User: What surface does this nanobody cover on its target, the IS66 family insertion sequence element accessory protein TnpB from Bacteroidota?

Target: MITLNPDCRYFLYRVPVNINKSFYSLAAIVREQMHTTPVSRDVFIFLNNKRNQIKLLVWQGDGFAIFHKRLEEGTFELPVFLHDQQHVVISYSQLILILQGISLSRVHYRKRFHRENINH

Starting binder: QVKLEESGGGLVQAGGSLRLSCAASGRTFSDLIMGWFRQTPGKERELVAAISRSGRRTHYADSVKGRFTISRDNAKSTVYLQMNSLKPEDTAVYYCAALDLAENSLYWGPGTQVTVSS

Modelled complex:
Amino acid sequence: MITLNPDCRYFLYRVPVNINKSFYSLAAIVREQMHTTPVSRDVFIFLNNKRNQIKLLVWQGDGFAIFHKRLEEGTFELPVFLHDQQHVVISYSQLILILQGISLSRVHYRKRFHRENINH
Amino acid sequence: QVKLEESGGGLVQAGGSLRLSCAASGRTFSDLIMGWFRQTPGKERELVAAISRSGRRTHYADSVKGRFTISRDNAKSTVYLQMNSLKPEDTAVYYCAALDLAENSLYWGPGTQVTVSS
Repeated sequence: MITLNPDCRYFLYRVPVNINKSFYSLAAIVREQMHTTPVSRDVFIFLNNKRNQIKLLVWQGDGFAIFHKRLEEGTFELPVFLHDQQHVVISYSQLILILQGISLSRVHYRKRFHRENINH
Repeated sequence: QVKLEESGGGLVQAGGSLRLSCAASGRTFSDLIMGWFRQTPGKERELVAAISRSGRRTHYADSVKGRFTISRDNAKSTVYLQMNSLKPEDTAVYYCAALDLAENSLYWGPGTQVTVSS
């Protein structure tokens, strides 16, 4: 498991990515869409459209590594992007809380609502 | 802006219990992801426990699992940390943290000292 470093900057990319993308494709997004270098101590964070999968792209001095997590249930809760932002910079502590603040789907609310209506 | 104010710290003997509280003001509490961090001198703050906005998902550091419980009362705008079976290793300053995703802002309380004597 990748060790999250408090000294790093964490860049969360706005646009969902196909989670099958390789480190090469993700690095290209960093250069071309985020206008910065992926060869740095910065960590770049990508999510799929459903927001149930997250990839962290990390330069390790001699190559790229990808940390990939898939949620069994729920979605990651993300900061709001301003209208024309392509990314947000978050701190280590913000990232730790985001990874733990997973939102459960509205499925539980809909099941509870249907049950309560039946019992009425 | 969010203001956080911890209470409930103090001195307790090993094996004892404490309950920390953190009152939040300034924003809608139910929109905040809440957490407790702790710090000893010379070390980085470490996560102790976190709780989702609804309170339905919680997370604990391995060192406190089974002993500590985080909870929240959205009506009182308060998050709690129940600390049971305290050990001297739990001695630290405990900080309440609130993450406001809408503003992309992380807020901290001033901290409360917990000291566990052997």

Reply: It covers a largely hydrophobic helix, around the target's Ser93 to Ile98, and loops at Glu77 to Val80 and Gln100 to Gly101. The binder's CDR3 and framework lie against the helix, while CDR2 and CDR3 reach the loops. Numbering is sequential along each chain, with no antibody scheme.

All structures and effects here are computed, with no experimental confirmation. Each variant mutates the binder and is compared with the baseline, the best design so far.

User: Does tryptophan in place of Ser105 disrupt association with the target?

Reply: Yes, severely, in the prediction. This CDR3 serine only grazes the target's Gln94, and with tryptophan no reliable complex emerges. The bulky ring may distort the loop.

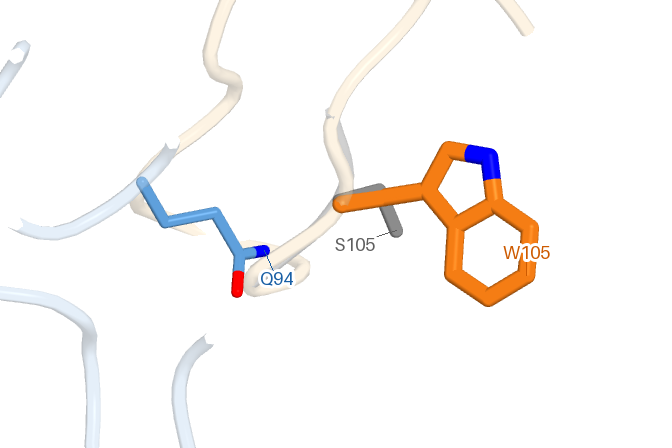
Tryptophan in place of Ser105 near the target's Gln94, with the old side chain gray, the new one orange and target residues blue. Throughout, dashed lines are the polar contacts of just the one model drawn; the text follows the consensus of the predictions, so the two can differ.

User: What's the likely effect of valine in place of Arg57, with arginine in place of Leu101?

Reply: Likely a large loss in binding. Arg57 in CDR2 is peripheral, but Leu101 in CDR3 rests against the target's Glu77, Leu78, Pro79 and Ile98 and shares a backbone hydrogen bond with Val80. The variant's placement is uncertain. A charge may suit that mostly nonpolar site poorly, though either mutation could be responsible.

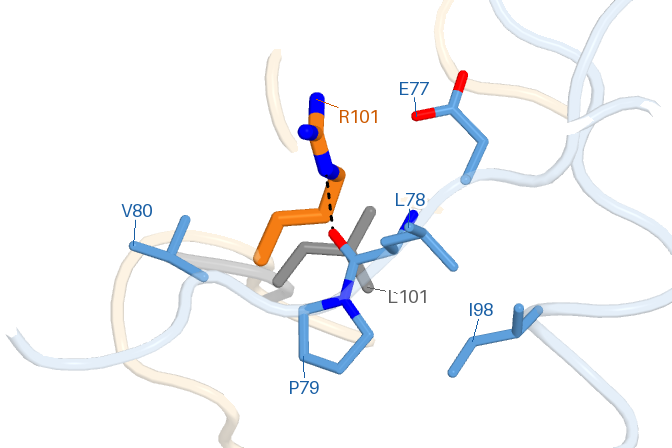
Arginine in place of Leu101, with the target's Glu77 to Val80 and Ile98.

User: Is the variant with proline in place of Leu106 a stronger or weaker binder than the baseline?

Reply: A much weaker one, as modelled. Leu106 in CDR3 covers the target's Ser93 and Gln94, and proline leaves no dependable binding mode. It probably shortens that reach and constrains the backbone.

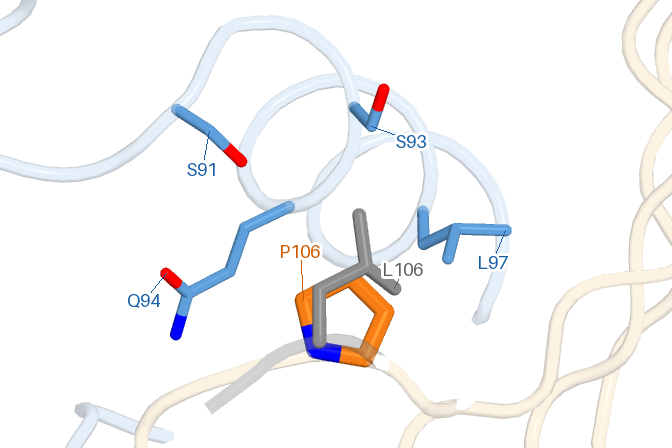
Proline in place of Leu106, with the target's Ser91, Ser93, Gln94 and Leu97.

User: What does tyrosine in place of Leu101 do to binding?

Reply: It sharply weakens predicted binding, leaving no credible docking. Leucine's site beside the target's Leu78 and Pro79 may not accommodate a broad, rigid ring.

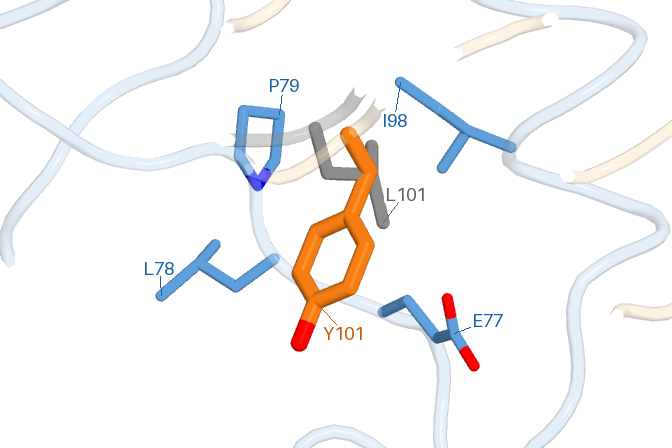
Tyrosine in place of Leu101, with the target's Glu77 to Pro79 and Ile98.

User: Does valine in place of Gly35 disrupt association?

Reply: Yes, predicted association is badly disrupted. Gly35 in CDR1 sits just within reach of the target's Leu97, and the variant cannot be placed reliably. There may be little room for a side chain.

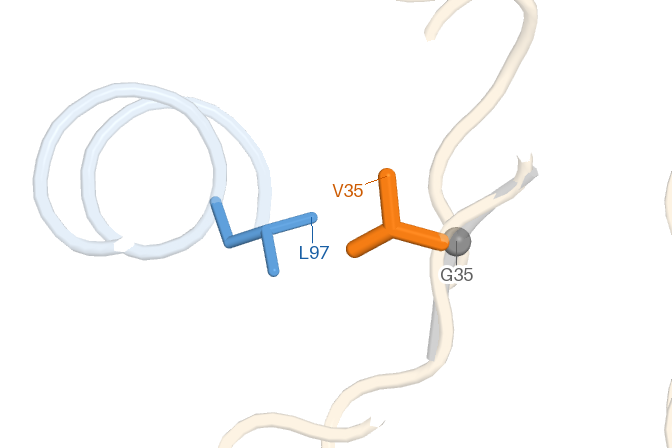
Valine in place of Gly35, laid onto the earlier pose, near the target's Leu97.

User: What's the likely effect of asparagine in place of Leu99, with glutamate in place of Ala102?

Reply: Likely a large loss, with no trustworthy complex. In CDR3, Leu99 lies against the target's Gln94, Leu97 and Ile98, while Ala102 only brushes Val80. A small polar amide on that greasy helix is the plausible culprit, but the mutations come together.

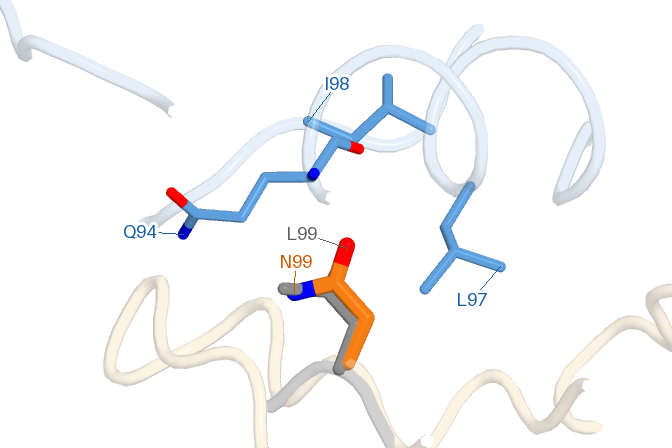
Asparagine in place of Leu99, laid onto the earlier pose, with the target's Gln94, Leu97 and Ile98.

User: Does isoleucine in place of Leu99 make a stronger binder or a weaker one?

Reply: A far weaker one, by prediction, with no settled position on the target. Isoleucine is just as hydrophobic, so shape probably matters: branching next to the backbone may spoil the fit against the helix.

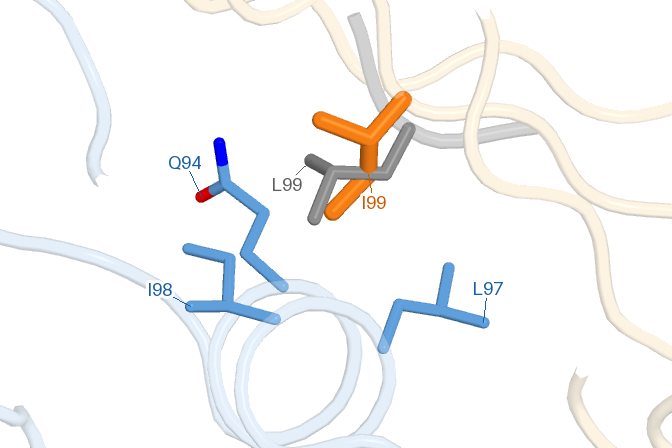
Isoleucine in place of Leu99, with the target's Gln94, Leu97 and Ile98.

User: What does glutamate in place of Ala102, with asparagine in place of Ser105, do to binding?

Reply: It strengthens predicted binding, and this pair becomes the baseline. Glu102 makes fuller contact with the target's Val80 than alanine does, presumably through its longer side chain. Asn105 still only skims Gln94, and the binder's Leu101 loses the target's Ile98. Neither mutation can be credited alone.

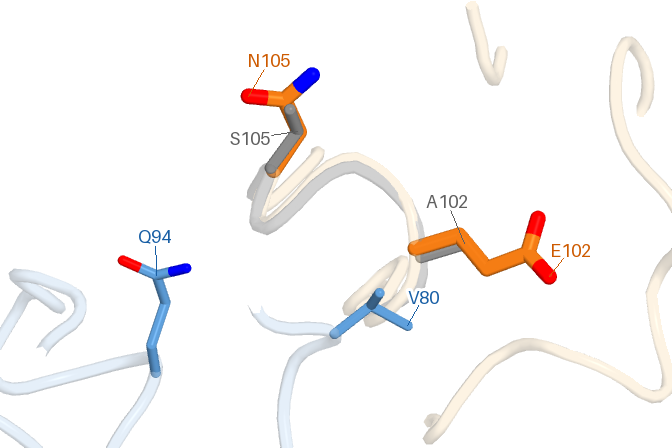
Glutamate in place of Ala102 and asparagine in place of Ser105, with the target's Val80 and Gln94.

User: Does serine in place of Met34 disrupt association?

Reply: Yes, modelled association weakens. Either CDR1 residue hardly reaches the target's Leu97. The binder's Leu101 regains Ile98, but its Asn104 loses a backbone hydrogen bond to Gln94. Methionine here usually faces the nanobody's core, so serine may loosen support for the loops.

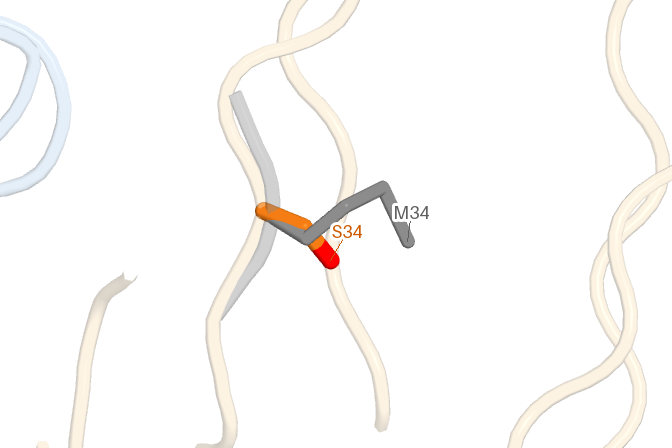
Serine in place of Met34, with the old binder laid onto the new pose and no target residue close enough to draw.

User: What's the likely effect of isoleucine in place of Asn104?

Reply: Likely a loss in binding. This CDR3 asparagine's side chain hydrogen-bonds to the target's Gln94 and Val89 backbone. Isoleucine gives that up, keeping the backbone bond to Gln94 and contact with Pro79 while adding Val88 and Ile90. Elsewhere, the binder's Arg56 meets the target's Leu104, and its Leu101 loses Leu78. The added nonpolar contact apparently fails to compensate.

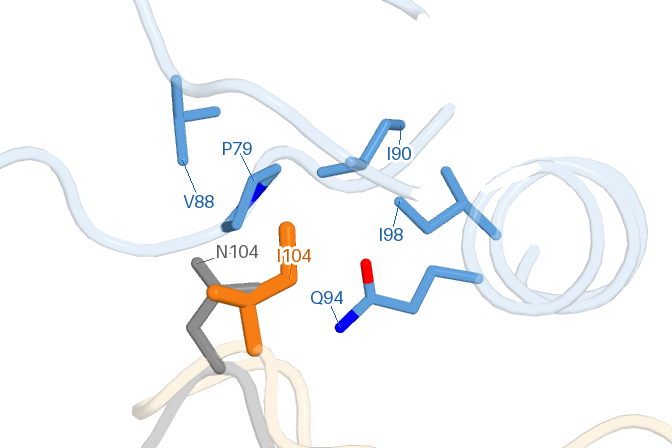
Isoleucine in place of Asn104, with the old binder laid onto the new pose and the target's Pro79, Val88, Ile90, Gln94 and Ile98.

User: Stronger or weaker with alanine in place of Leu101?

Reply: Much weaker, in the prediction, and the docking becomes uncertain. A methyl group probably cannot cover the target's Glu77 to Pro79 as leucine does.

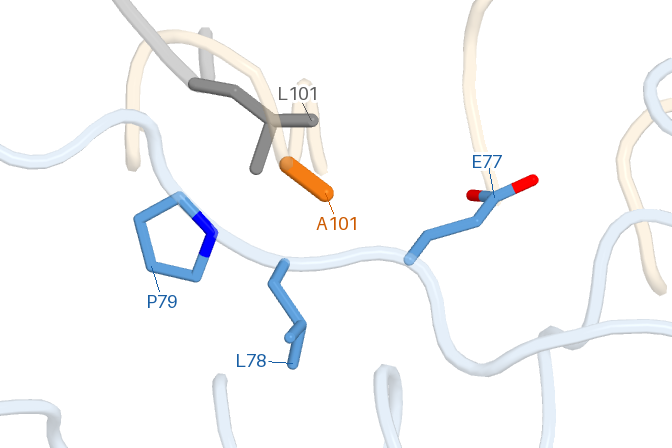
Alanine in place of Leu101, with the target's Glu77 to Pro79.

User: What does tyrosine in place of His59 do to binding?

Reply: Nothing notable; predicted binding holds steady, and histidine stays. Both rings lie against the target's Gln100 and Gly101 from CDR2. Tyrosine drops the hydrogen bond to the Gln100 backbone, while the binder's Leu101 regains Ile98, so that bond seems dispensable.

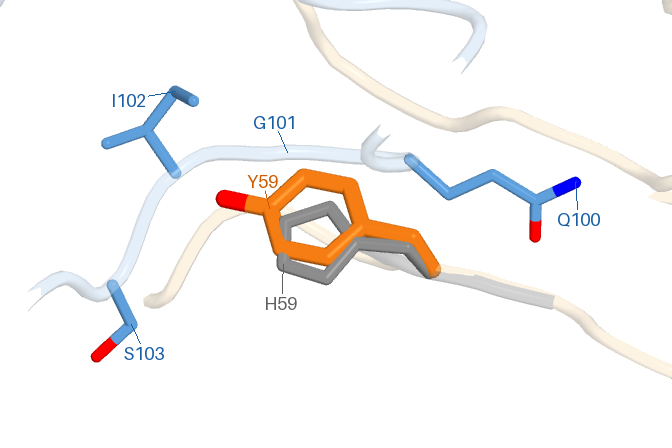
Tyrosine in place of His59, with the target's Gln100 to Ser103.

User: Does valine in place of Leu99, with isoleucine in place of Leu101, disrupt association?

Reply: Yes, computed association weakens. Val99 keeps the target's Gln94 and Leu97 but falls short of Ile98. Ile101 keeps the backbone bond to Val80 but loses Glu77, Leu78 and Pro79. Both branch next to the backbone, and either could account for the loss.

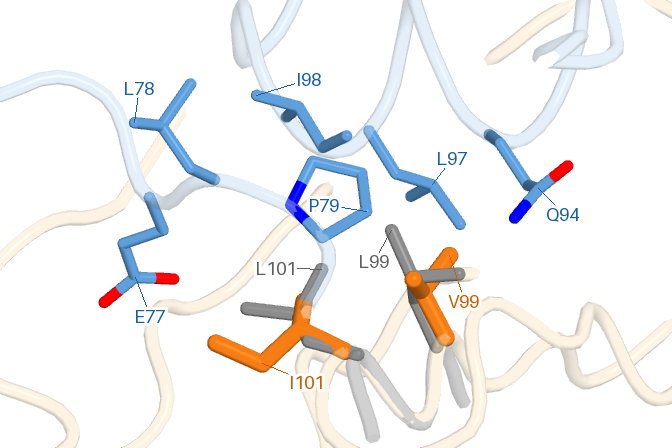
Valine in place of Leu99 and isoleucine in place of Leu101, with the target's Glu77 to Pro79, Gln94, Leu97 and Ile98.

User: What's the likely effect of asparagine in place of Ser52?

Reply: Likely a gain in binding, and it joins the baseline. This CDR2 serine scarcely reaches the target's Glu77 and Gln100, whereas the longer amide rests against Glu77 and hydrogen-bonds to it. That apparently outweighs the binder's Asn104 losing its backbone bond to Gln94.

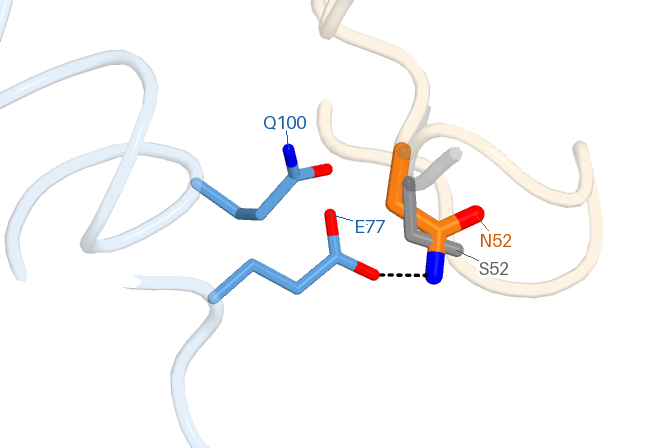
Asparagine in place of Ser52, with the target's Glu77 and Gln100.

User: Is the binder stronger or weaker with leucine in place of Gly35?

Reply: Far weaker, as predicted. Like valine, leucine yields no convincing complex, again suggesting crowding near the target's Leu97.

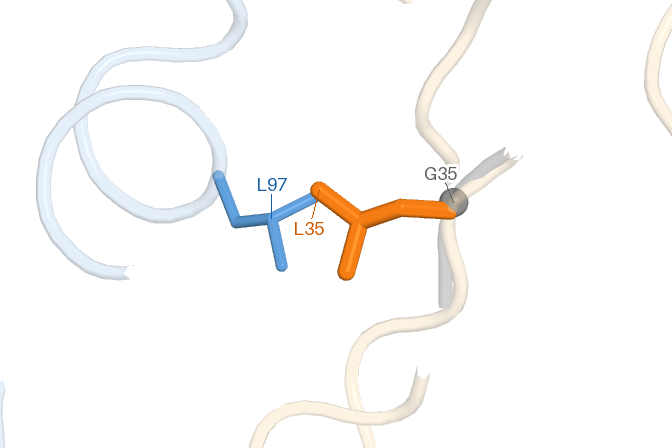
Leucine in place of Gly35, laid onto the earlier pose, near the target's Leu97.

User: What does glutamate in place of Arg57, with phenylalanine in place of Leu101, do to binding?

Reply: It greatly weakens modelled binding, leaving the placement unresolved. In the baseline, Arg57 hydrogen-bonds to the target's Thr75 backbone, which glutamate is ill suited to do. Phenylalanine may also fit leucine's site poorly, as tyrosine seems to, but the effects cannot be separated.

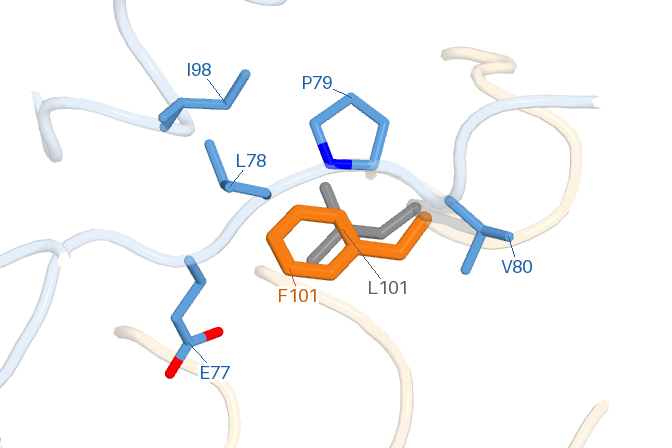
Phenylalanine in place of Leu101, with the target's Glu77 to Val80 and Ile98.

User: Does phenylalanine in place of both Leu99 and Leu101 disrupt association?

Reply: Yes, heavily, by prediction. No reliable arrangement replaces the leucines' contacts with the target's helix and loop. A ring at binder position 101 could explain this by itself, so it says little about position 99.

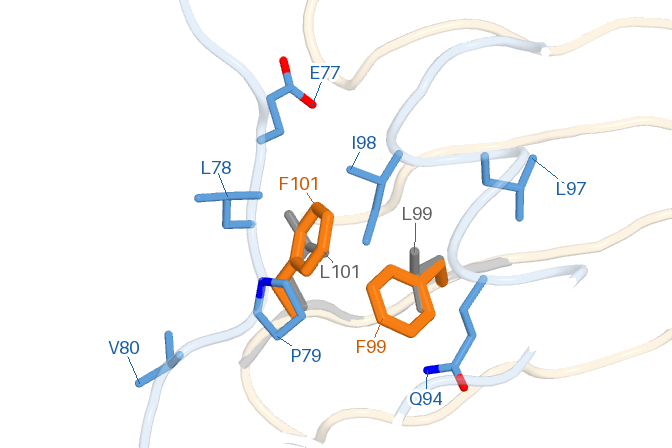
Phenylalanine in place of Leu99 and Leu101, laid onto the earlier pose, with the target's Glu77 to Val80, Gln94, Leu97 and Ile98.

User: What's the likely effect of leucine in place of Ile51?

Reply: Likely no real change, so isoleucine stays. Both CDR2 residues only graze the target's Gln100. The binder's Arg57 and Asn104 lose hydrogen bonds to the Thr75 and Val89 backbones, respectively, at no evident cost.

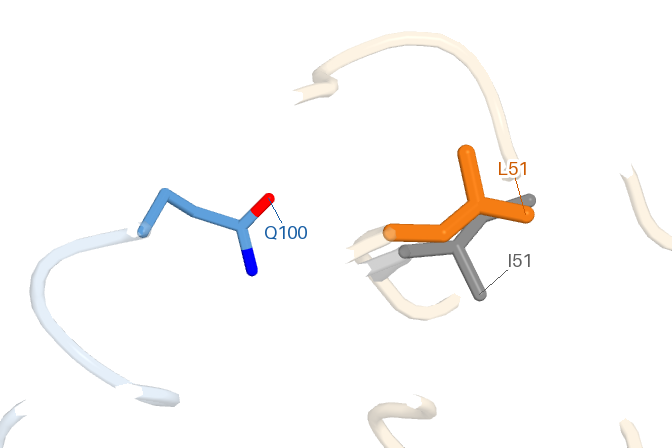
Leucine in place of Ile51, near the target's Gln100.

User: Does tyrosine in place of Leu99 give a stronger binder or a weaker one?

Reply: A stronger one, in the prediction, and it is carried forward. Tyrosine meets the same target residues, Gln94, Leu97 and Ile98. The binder's Asn104 now bonds to Gln94 through its backbone instead of its side chain, and its Trp108 loses Ser93. The contacts don't clearly explain the gain, though the ring may cover the helix more fully.

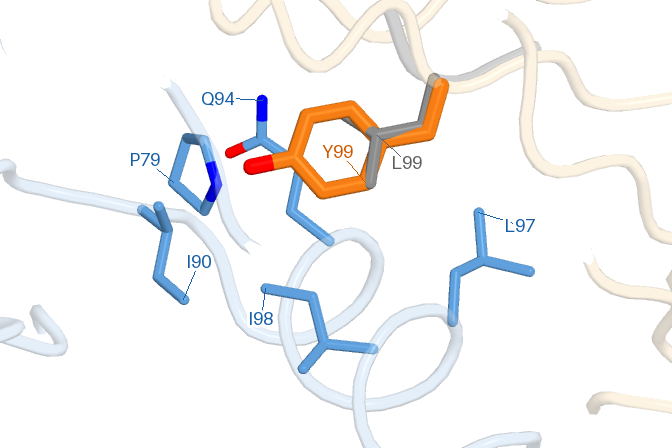
Tyrosine in place of Leu99, with the target's Pro79, Ile90, Gln94, Leu97 and Ile98.

User: Which design is best overall, and what does this target want?

Reply: That tyrosine variant, which also carries Asn52, Glu102 and Asn105. It has a confidently modelled interface and is predicted to bind far better than the start.

Final binder: QVKLEESGGGLVQAGGSLRLSCAASGRTFSDLIMGWFRQTPGKERELVAAINRSGRRTHYADSVKGRFTISRDNAKSTVYLQMNSLKPEDTAVYYCAAYDLEENNLYWGPGTQVTVSS

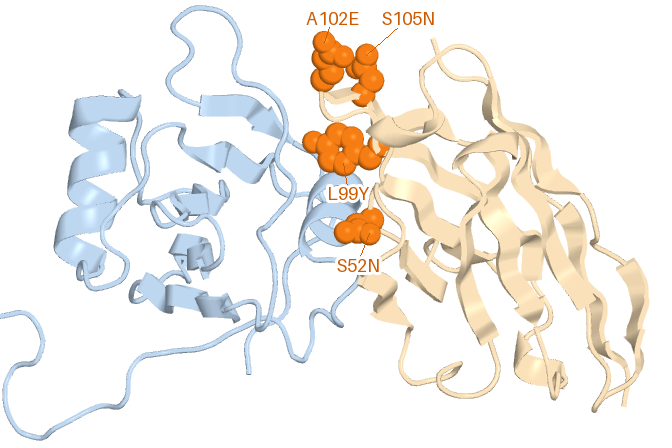
The final complex, with the target pale blue, the binder pale orange and side chains that differ from the start as orange spheres.

The predictions favor nonpolar cover for the target's helix: tyrosine at binder position 99 against Leu97 and Ile98, and leucine at 106 over Ser93 and Gln94, supported by Ile33, Phe37 and Leu47. Binder position 101 favors leucine against the target's Glu77 to Pro79, with its backbone bonded to Val80.

Around that core, they favor polar partners: the binder's Asn52 and the salt-bridging Arg53 at the target's Glu77, and its Asn104 by Val89 and Gln94. Binder position 59 takes histidine or tyrosine over the target's Gln100, and Glu102 and Asn105 are favored as a pair.

In the binder, they disfavor bulk at Gly35, serine at 34, branching next to the backbone at 99, every tested replacement of Leu101, isoleucine at 104, tryptophan at 105 and proline at 106.